User: The target is a benzene 1,2-dioxygenase from Spirochaetia, possibly just one domain of it: MAEKLASESEIKEGEVFTCNTRIGRVALTRLNGKICAFENTCTHDGGPLNGGKLEGSEIVCPRHGARFNMETGEATRMPATESIEVYPVQIEDGQVVVDLDA
The starting binder is a nanobody, numbered sequentially along its chain: EVQLVESGGGLVQPGGSLRLSCAASDYIDSIRRIGWYRQAPGKGREFVAAILSNGYTIYADSVKGRFTISRDNSKNTVYLQMNSLRAEDTAVYYCAARLRDGSPSRYWGQGTQVTVSS

Modelled complex:
Amino acid sequence: MAEKLASESEIKEGEVFTCNTRIGRVALTRLNGKICAFENTCTHDGGPLNGGKLEGSEIVCPRHGARFNMETGEATRMPATESIEVYPVQIEDGQVVVDLDA
Amino acid sequence: EVQLVESGGGLVQPGGSLRLSCAASDYIDSIRRIGWYRQAPGKGREFVAAILSNGYTIYADSVKGRFTISRDNSKNTVYLQMNSLRAEDTAVYYCAARLRDGSPSRYWGQGTQVTVSS
């Protein structure tokens, strides 16, 4: 169920760490000290989000400017209208452990 | 609450086809994402395909070009057309849905067995 995706030290503010997992592309970032895990797929065009700009709690899709809240998954700016998935995160022995089945 | 019922599994020869159905309750308009996962013995569940409420489809690389997900909103049903089946496709196939209400919970069906024998 929960799986180690990264060391905690690899996940930095303002940067996106990418993982290919059995459920698809997942991205990790540090937001105000807290690690967030979210679907690395723009719901507008199906492409990755990891080239996009981080602005506050949001990631901006690099191709058409859709925005998503990285904590809730909510689409906050067109052209995307559907949320991305977000996943529960725990830190275990310095490792980022993510519940991919949640 | 959403209830999901899968059907259409069975035994098929390599190269054959099956169509799986996932019937959802009358709350299909409350679902932002519905799709298929599969689990072979001794392995974790893996993603197969999903369809979003706006009609956009997402496929795992291993099934692209062979499987097609679709839905019929009038019947609250999602279909997975599986063509060119291989032994590696043998698994229990689960339908799963997430609601628009922001809940972290995913709703799962009971599963339907697909067996590709060679």

Reply: All structures and effects on binding here are a prediction model's informed guesses, not measurements.

User: Is the predicted effect of the binder mutation Ile58→Leu on affinity positive, negative or null?

Reply: Positive. In CDR2, Ile58 only grazes the target's Glu39, while leucine also brushes Thr41 and Gly46. The two side chains are equally large and hydrophobic, so the gain probably comes from shape: leucine branches farther from the backbone and may meet this patch more easily. This variant becomes the reference, the best design so far and the basis for further mutations.

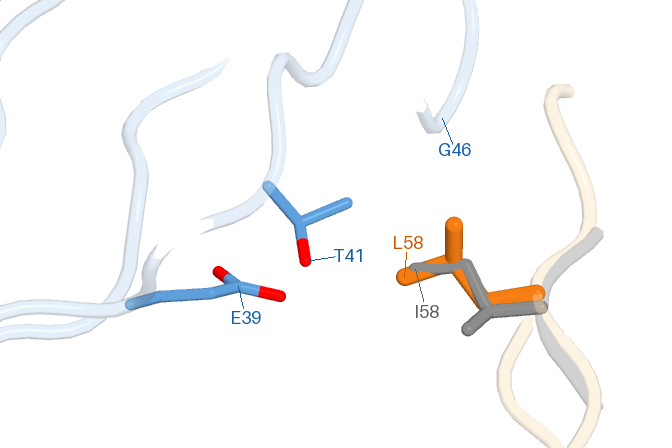
Ile58→Leu is shown beside the target's Glu39, Thr41 and Gly46, with the old side chain gray, the new one orange and target residues blue. Only one of the repeated predictions is pictured each time, with dashes for its possible hydrogen bonds; the text goes by what most predictions agree on, which may be fewer bonds.

User: Is the Asn54→Asp variant expected to hold onto the target as well as the reference?

Reply: No, far less well, and the model finds no reliable placement for it. Asn54, in CDR2, rests against the target's Glu82. Aspartate has nearly the same shape but carries a negative charge, which that glutamate would likely repel. Asn54 stays.

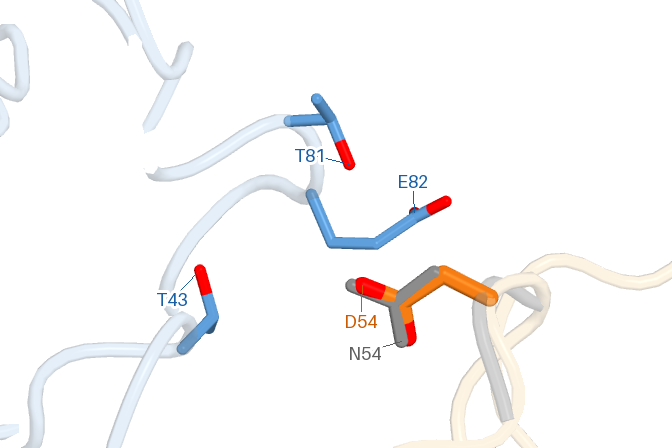
Asn54→Asp is overlaid on the reference pose near the target's Thr43, Thr81 and Glu82.

User: Does Arg106→Gly cost us any predicted binding?

Reply: Yes, a great deal. Arg106, in CDR3, lies against the target's last residue, Ala102, and hydrogen-bonds to its backbone. Glycine has no side chain to do either, which may be why the modelled complex becomes uncertain. The arginine is kept.

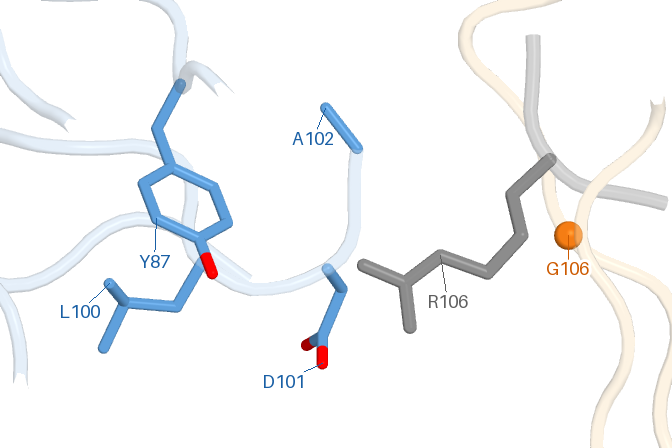
Arg106→Gly is shown with the target's Tyr87, Leu100, Asp101 and Ala102.

User: Which way does computed affinity move with Leu52→Tyr, Leu58→Ile and Ser103→Thr together?

Reply: Sharply downward, with no dependable pose. Leu52, in CDR2, fits against the target's Thr43 and Glu82, where a tyrosine ring could be too bulky. Ile58 undoes the earlier gain, and Ser103, in CDR3, has no lasting contact to lose. Crowding at 52 is plausible, but this round cannot separate the three mutations, and none is kept.

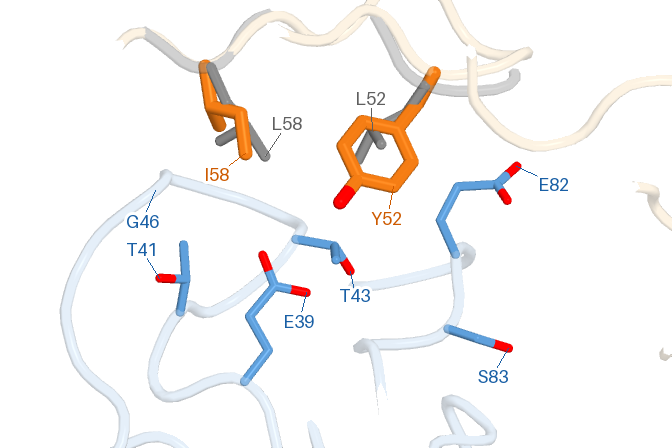
Leu52→Tyr and Leu58→Ile are overlaid on the reference pose near the target's Glu39, Thr41, Thr43, Gly46 and Glu82.

User: What about Tyr56→Phe: is its modelled effect on affinity positive, negative or null?

Reply: Positive. Tyr56, in CDR2, lies on the target's Asp45 and Gly46 and hydrogen-bonds to their backbone. Phenylalanine gives up that bonding, but it still covers both residues and adds contact with His44. The ring seems to matter more than the hydroxyl, and it may settle better against this loop without a polar group to position. Phe56 joins Leu58 in the reference.

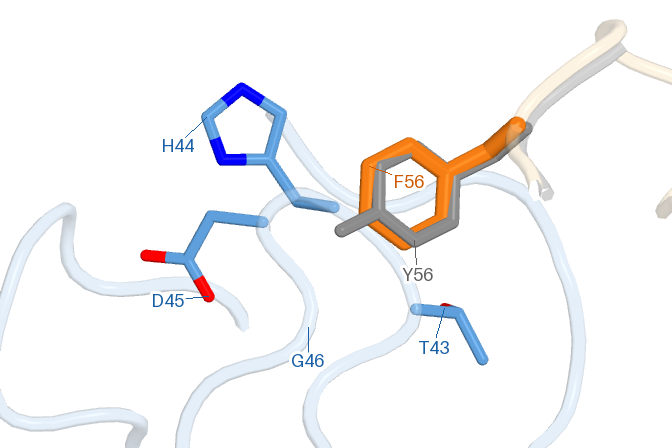
Tyr56→Phe is shown with the target's Thr43, His44, Asp45 and Gly46.

User: With Leu52→Tyr, Phe56→Tyr and Ser103→Thr, is the binder predicted to hold on as well as before?

Reply: No, much less well, and its position on the target is unresolved. Tyr56 restores the less favored ring, while Tyr52 again adds bulk beside the target's Thr43 and Glu82. Both combinations containing Tyr52 and Thr103 fare badly. Position 52 is the likelier cause because it touches the target, but neither mutation has been tried alone. The reference stands.

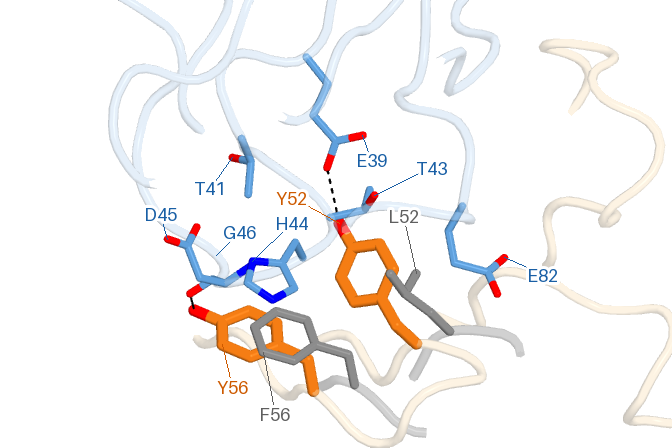
Phe56→Tyr and Leu52→Tyr are shown with the target's Thr43, His44, Asp45, Gly46 and Glu82.

User: Do Leu58→Ile, Ser105→Glu and Arg106→Ser together cost anything in expected binding?

Reply: Yes, the loss is large, and no convincing complex emerges. Serine is probably too short to replace the bond from Arg106 to the target's Ala102. Ser105 makes no regular contact, but a glutamate there adds negative charge near an acidic surface, and Ile58 gives back the leucine's advantage. Losing Arg106 could be enough, judging by the glycine variant, though the blame cannot be divided here. All three are dropped.

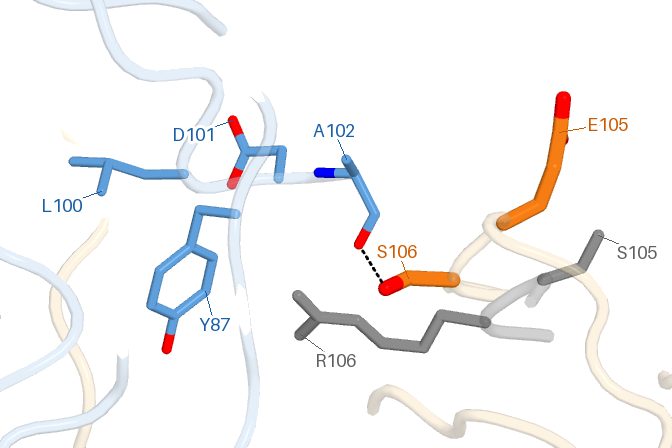
Arg106→Ser and Ser105→Glu are shown with the target's Tyr87, Leu100, Asp101 and Ala102.

User: In which direction does Leu58→His move the predicted affinity?

Reply: Steeply downward, and the model cannot place the binder with confidence. Leu58 touches the target's Glu39, Thr41 and Gly46 only lightly, so lost contacts hardly explain a drop this large. A rigid, polar ring may fit poorly in a space that accepts isoleucine and favors leucine. Leu58 remains.

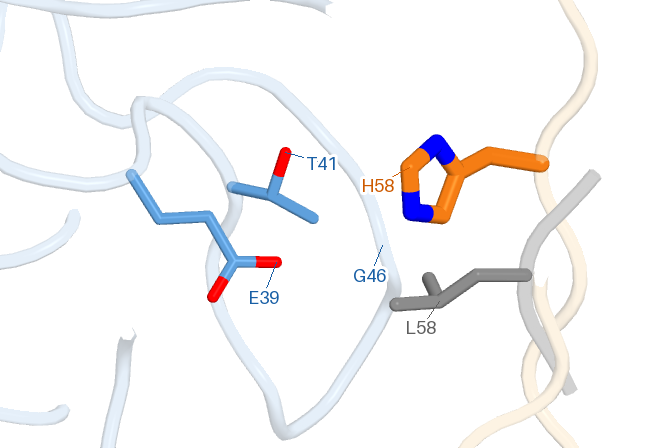
Leu58→His is shown with the target's Glu39, Thr41 and Gly46.

User: Is the computed effect of Arg98→Thr on binding positive, negative or null?

Reply: Strongly negative. Arg98, in CDR3, lies along the target's Glu85, forms a salt bridge with it and hydrogen-bonds to the backbone of Ala102. The short, neutral threonine scarcely reaches Glu85.

The changes spread. The binder's Arg32 loses its own bridge to Glu85, Arg33 its bond to the target's Ser83 backbone, and Asn54 its contact with Glu82. The binder's Arg106 picks up a bridge to Glu85, but that apparently cannot compensate. Arg98 is retained.

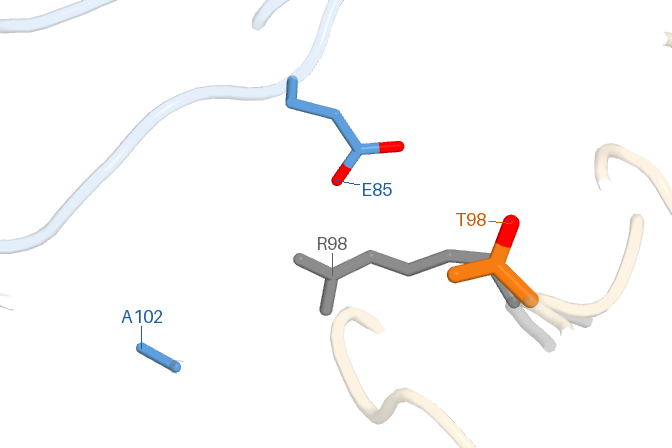
Arg98→Thr is shown with the target's Glu85 and Ala102.

User: Does the Ser103→Arg variant hold on as well as the reference in the predictions?

Reply: Yes, about as well. Neither serine nor arginine makes a persistent contact with the target from this CDR3 position. Extra positive charge seems to offer little when it has no partner, even against an acidic target. The reference keeps Ser103.

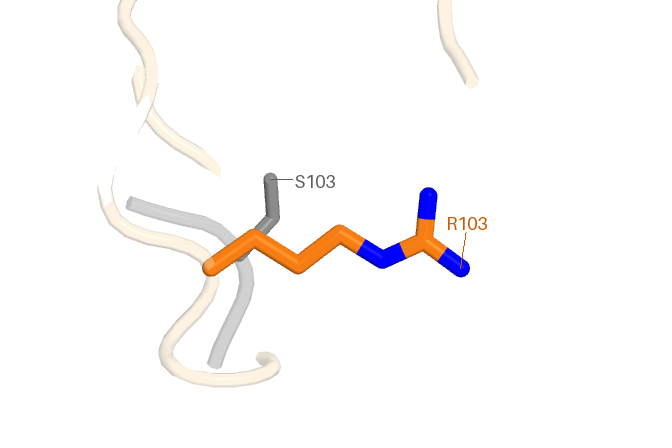
Ser103→Arg is shown with no target residue close enough to be drawn.

User: Is there a predicted cost in binding from Asn54→Gly?

Reply: Yes, a clear one, though smaller than with aspartate. Asn54 leans on the target's Glu82, and glycine leaves only a faint touch. Together, the two variants suggest that this position benefits from a side chain that supplies contact without bringing a negative charge. Asparagine stays.

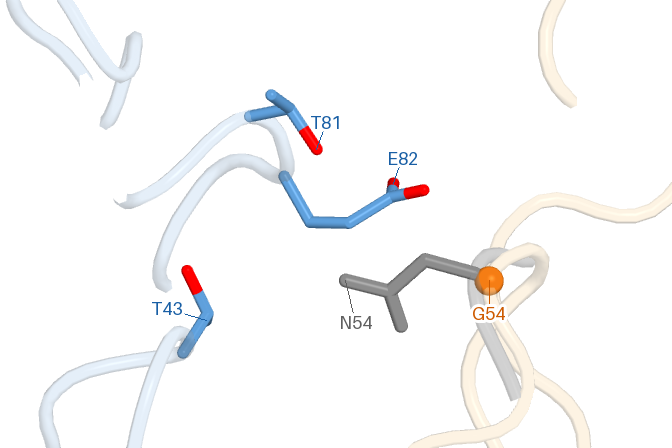
Asn54→Gly is shown with the target's Thr43, Thr81 and Glu82.

User: Where does modelled affinity go with Leu52→Gly?

Reply: Far downward. Leucine sits against the target's Thr43 and Glu82, whereas glycine only skims Glu82. The neighbors rearrange: the binder's Asn54 leaves Glu82 and bonds to the Thr43 backbone, and Leu58 presses closer to Thr41 and Gly46. Meanwhile, Phe56 loses contact with the target's His44, and Arg33 no longer lies against Glu85. Leu52 appears to fill a space that helps seat the surrounding residues, and it is kept.

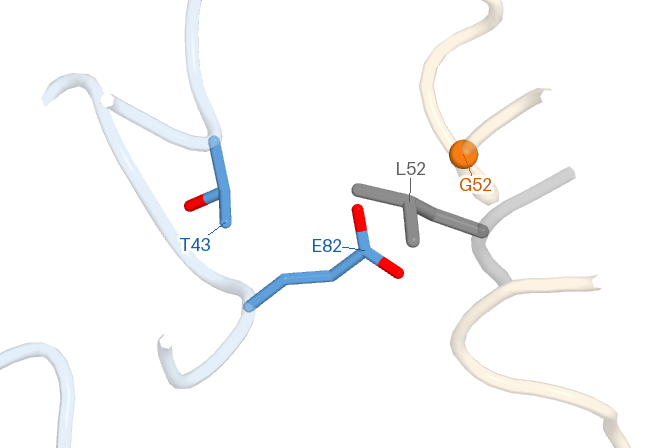
Leu52→Gly is shown with the target's Thr43 and Glu82.

User: Is Arg98→His predicted to be positive, negative or null for affinity?

Reply: Negative, by a wide margin. Histidine still contacts the target's Glu85 and hydrogen-bonds to it, but the salt bridge and the bond to Ala102 are gone. The binder's Arg32 also loses its bridge to Glu85, while gaining contact with the target's Ser83. Histidine is shorter than arginine and mostly uncharged at neutral pH, so this result, like the threonine one, suggests that position 98 needs reach and positive charge. The reference is unchanged.

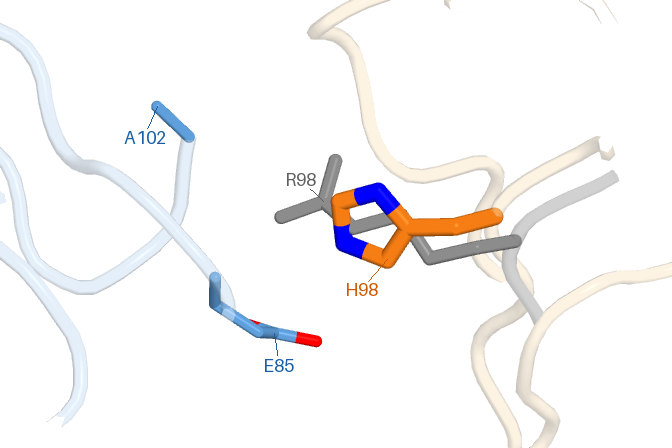
Arg98→His is shown with the target's Glu85 and Ala102.

User: Should the Arg106→Phe variant keep its grip on the target, according to the model?

Reply: No, it is expected to hold on far less well, and it has no settled pose. Phenylalanine offers bulk but cannot donate the side-chain hydrogen bond that Arg106 makes to the target's Ala102 backbone. With glycine also faring badly, the requirement looks like arginine's charged, hydrogen-bonding tip more than size alone. Arg106 stays.

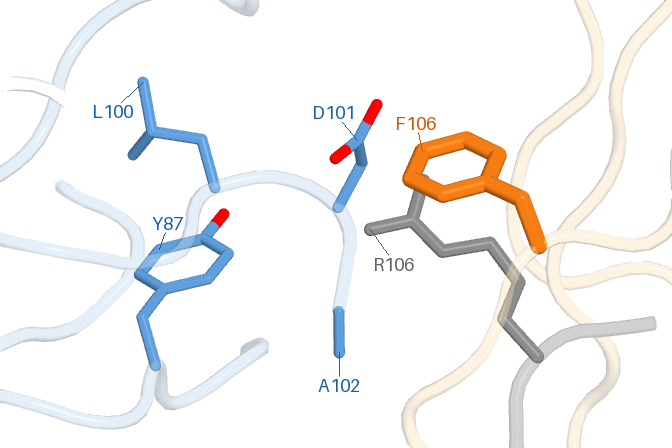
Arg106→Phe is shown with the target's Tyr87, Leu100, Asp101 and Ala102.

User: Do Asn54→Gly, Phe56→Tyr and Ser103→Tyr together cost us any computed binding?

Reply: Yes, heavily, and the model gives no trustworthy arrangement of the two proteins. Gly54 removes the side chain that meets the target's Glu82, and Tyr56 returns a hydroxyl to the ring beside His44, Asp45 and Gly46. Each is the less favored choice in a single comparison, so their costs may add up. The share of Tyr103, at a position with no stable contact, is unknown. None is carried forward.

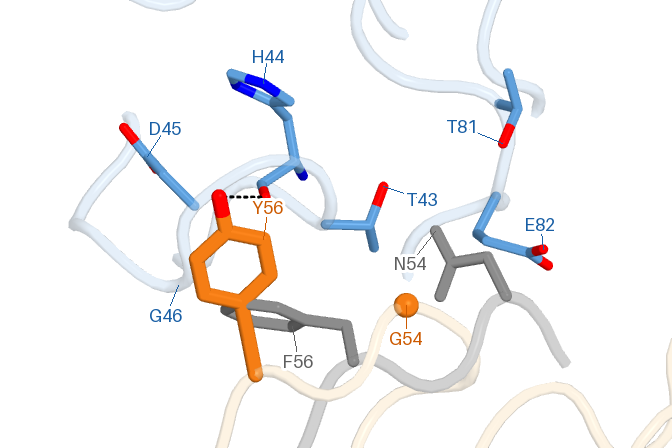
Phe56→Tyr and Asn54→Gly are shown with the target's His44, Asp45, Gly46 and Glu82.

User: Which direction does predicted affinity take with Arg32→Tyr, Ser53→Arg and Ser103→Arg?

Reply: Upward. In CDR1, Tyr32 gives up the salt bridge from Arg32 to the target's Glu85 and makes no regular contact in its place. In CDR2, Ser53 hydrogen-bonds to the target's Glu82; Arg53 bonds to it through its own backbone and also lies against it. Arg103 still has no partner.

Around them, the binder's Arg33 gains a salt bridge to Glu82 while no longer lying against Glu85, and Leu58 settles onto the target's Thr41. Leu52 and Asn54 lose contact with Glu82, and Asn54 now bonds to the target's His44 backbone.

The gain may come from this reorganization around Glu82. Arg103 alone makes little difference, which points toward positions 32 and 53, but neither is isolated. All three mutations enter the reference.

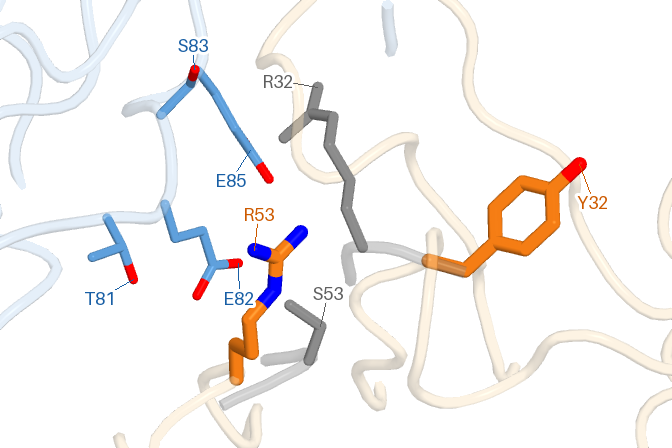
Ser53→Arg and Arg32→Tyr are shown with the target's Thr81, Glu82, Ser83 and Glu85.

User: Is the expected effect of Arg33→Tyr, Arg98→Met and Arg100→Asn on affinity positive, negative or null?

Reply: Strongly negative, with no credible pose. In the reference, Arg33 in CDR1 forms salt bridges with the target's Glu39, Glu82 and Glu85. In CDR3, Arg98 pairs with Glu85, and Arg100 with Glu82. The three also hydrogen-bond to the target's backbone at Ser83 or Val86. Every replacement is neutral, so the loss of charge pairing is the likely cause, although only position 98 has been changed on its own. The reference stands.

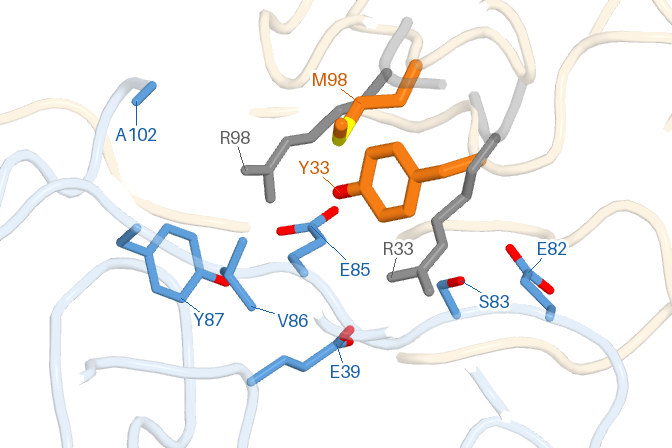
Arg33→Tyr and Arg98→Met are overlaid on the reference pose near the target's Glu39, Glu82, Ser83, Glu85, Val86 and Tyr87.

User: Which design comes out best overall, and what does this target want from a binder?

Reply: The best design carries Arg32→Tyr, Ser53→Arg, Tyr56→Phe, Ile58→Leu and Ser103→Arg. It is predicted to bind far better than the starting nanobody, with a confidently modelled interface.

Its sequence is: EVQLVESGGGLVQPGGSLRLSCAASDYIDSIYRIGWYRQAPGKGREFVAAILRNGFTLYADSVKGRFTISRDNSKNTVYLQMNSLRAEDTAVYYCAARLRDGRPSRYWGQGTQVTVSS

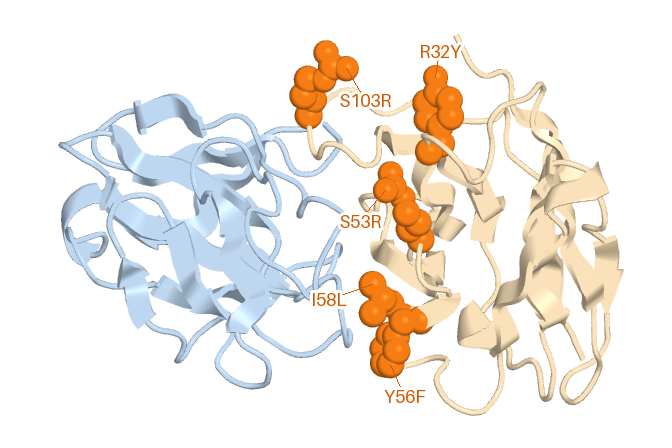
The whole final complex is shown with the target pale blue, the binder pale orange and the side chains that differ from the start as orange spheres.

The predictions favor long, positively charged side chains aimed at the target's Glu39, Glu82 and Glu85. The binder's Arg33, Arg98, Arg100 and Arg106 supply them and also bond to the target's backbone, with the most direct evidence at 98 and 106. Placement seems to matter more than total charge, since Arg103 alone adds nothing evident and Arg32 can be given up in the combination that brings in Arg53.

Along the target's loop from Thr41 to Gly46, the predictions favor well-fitted hydrophobic groups from CDR2: leucine at 52, phenylalanine at 56 and leucine at 58, with a neutral, polar asparagine at 54. The binder's framework residues Arg45, Glu46 and Phe47 meet the target's Arg22 and Ile23, and its CDR3 residues Asp101, Gly102 and Pro104 add contacts, though none of these is tested by mutation.

The changes to avoid, by these predictions, are shorter or neutral replacements for Arg98 and Arg106, a negative charge at 54, glycine at 52 or 54, and histidine at 58. Tyrosine at 52 is also suspect, although it appears only alongside other mutations.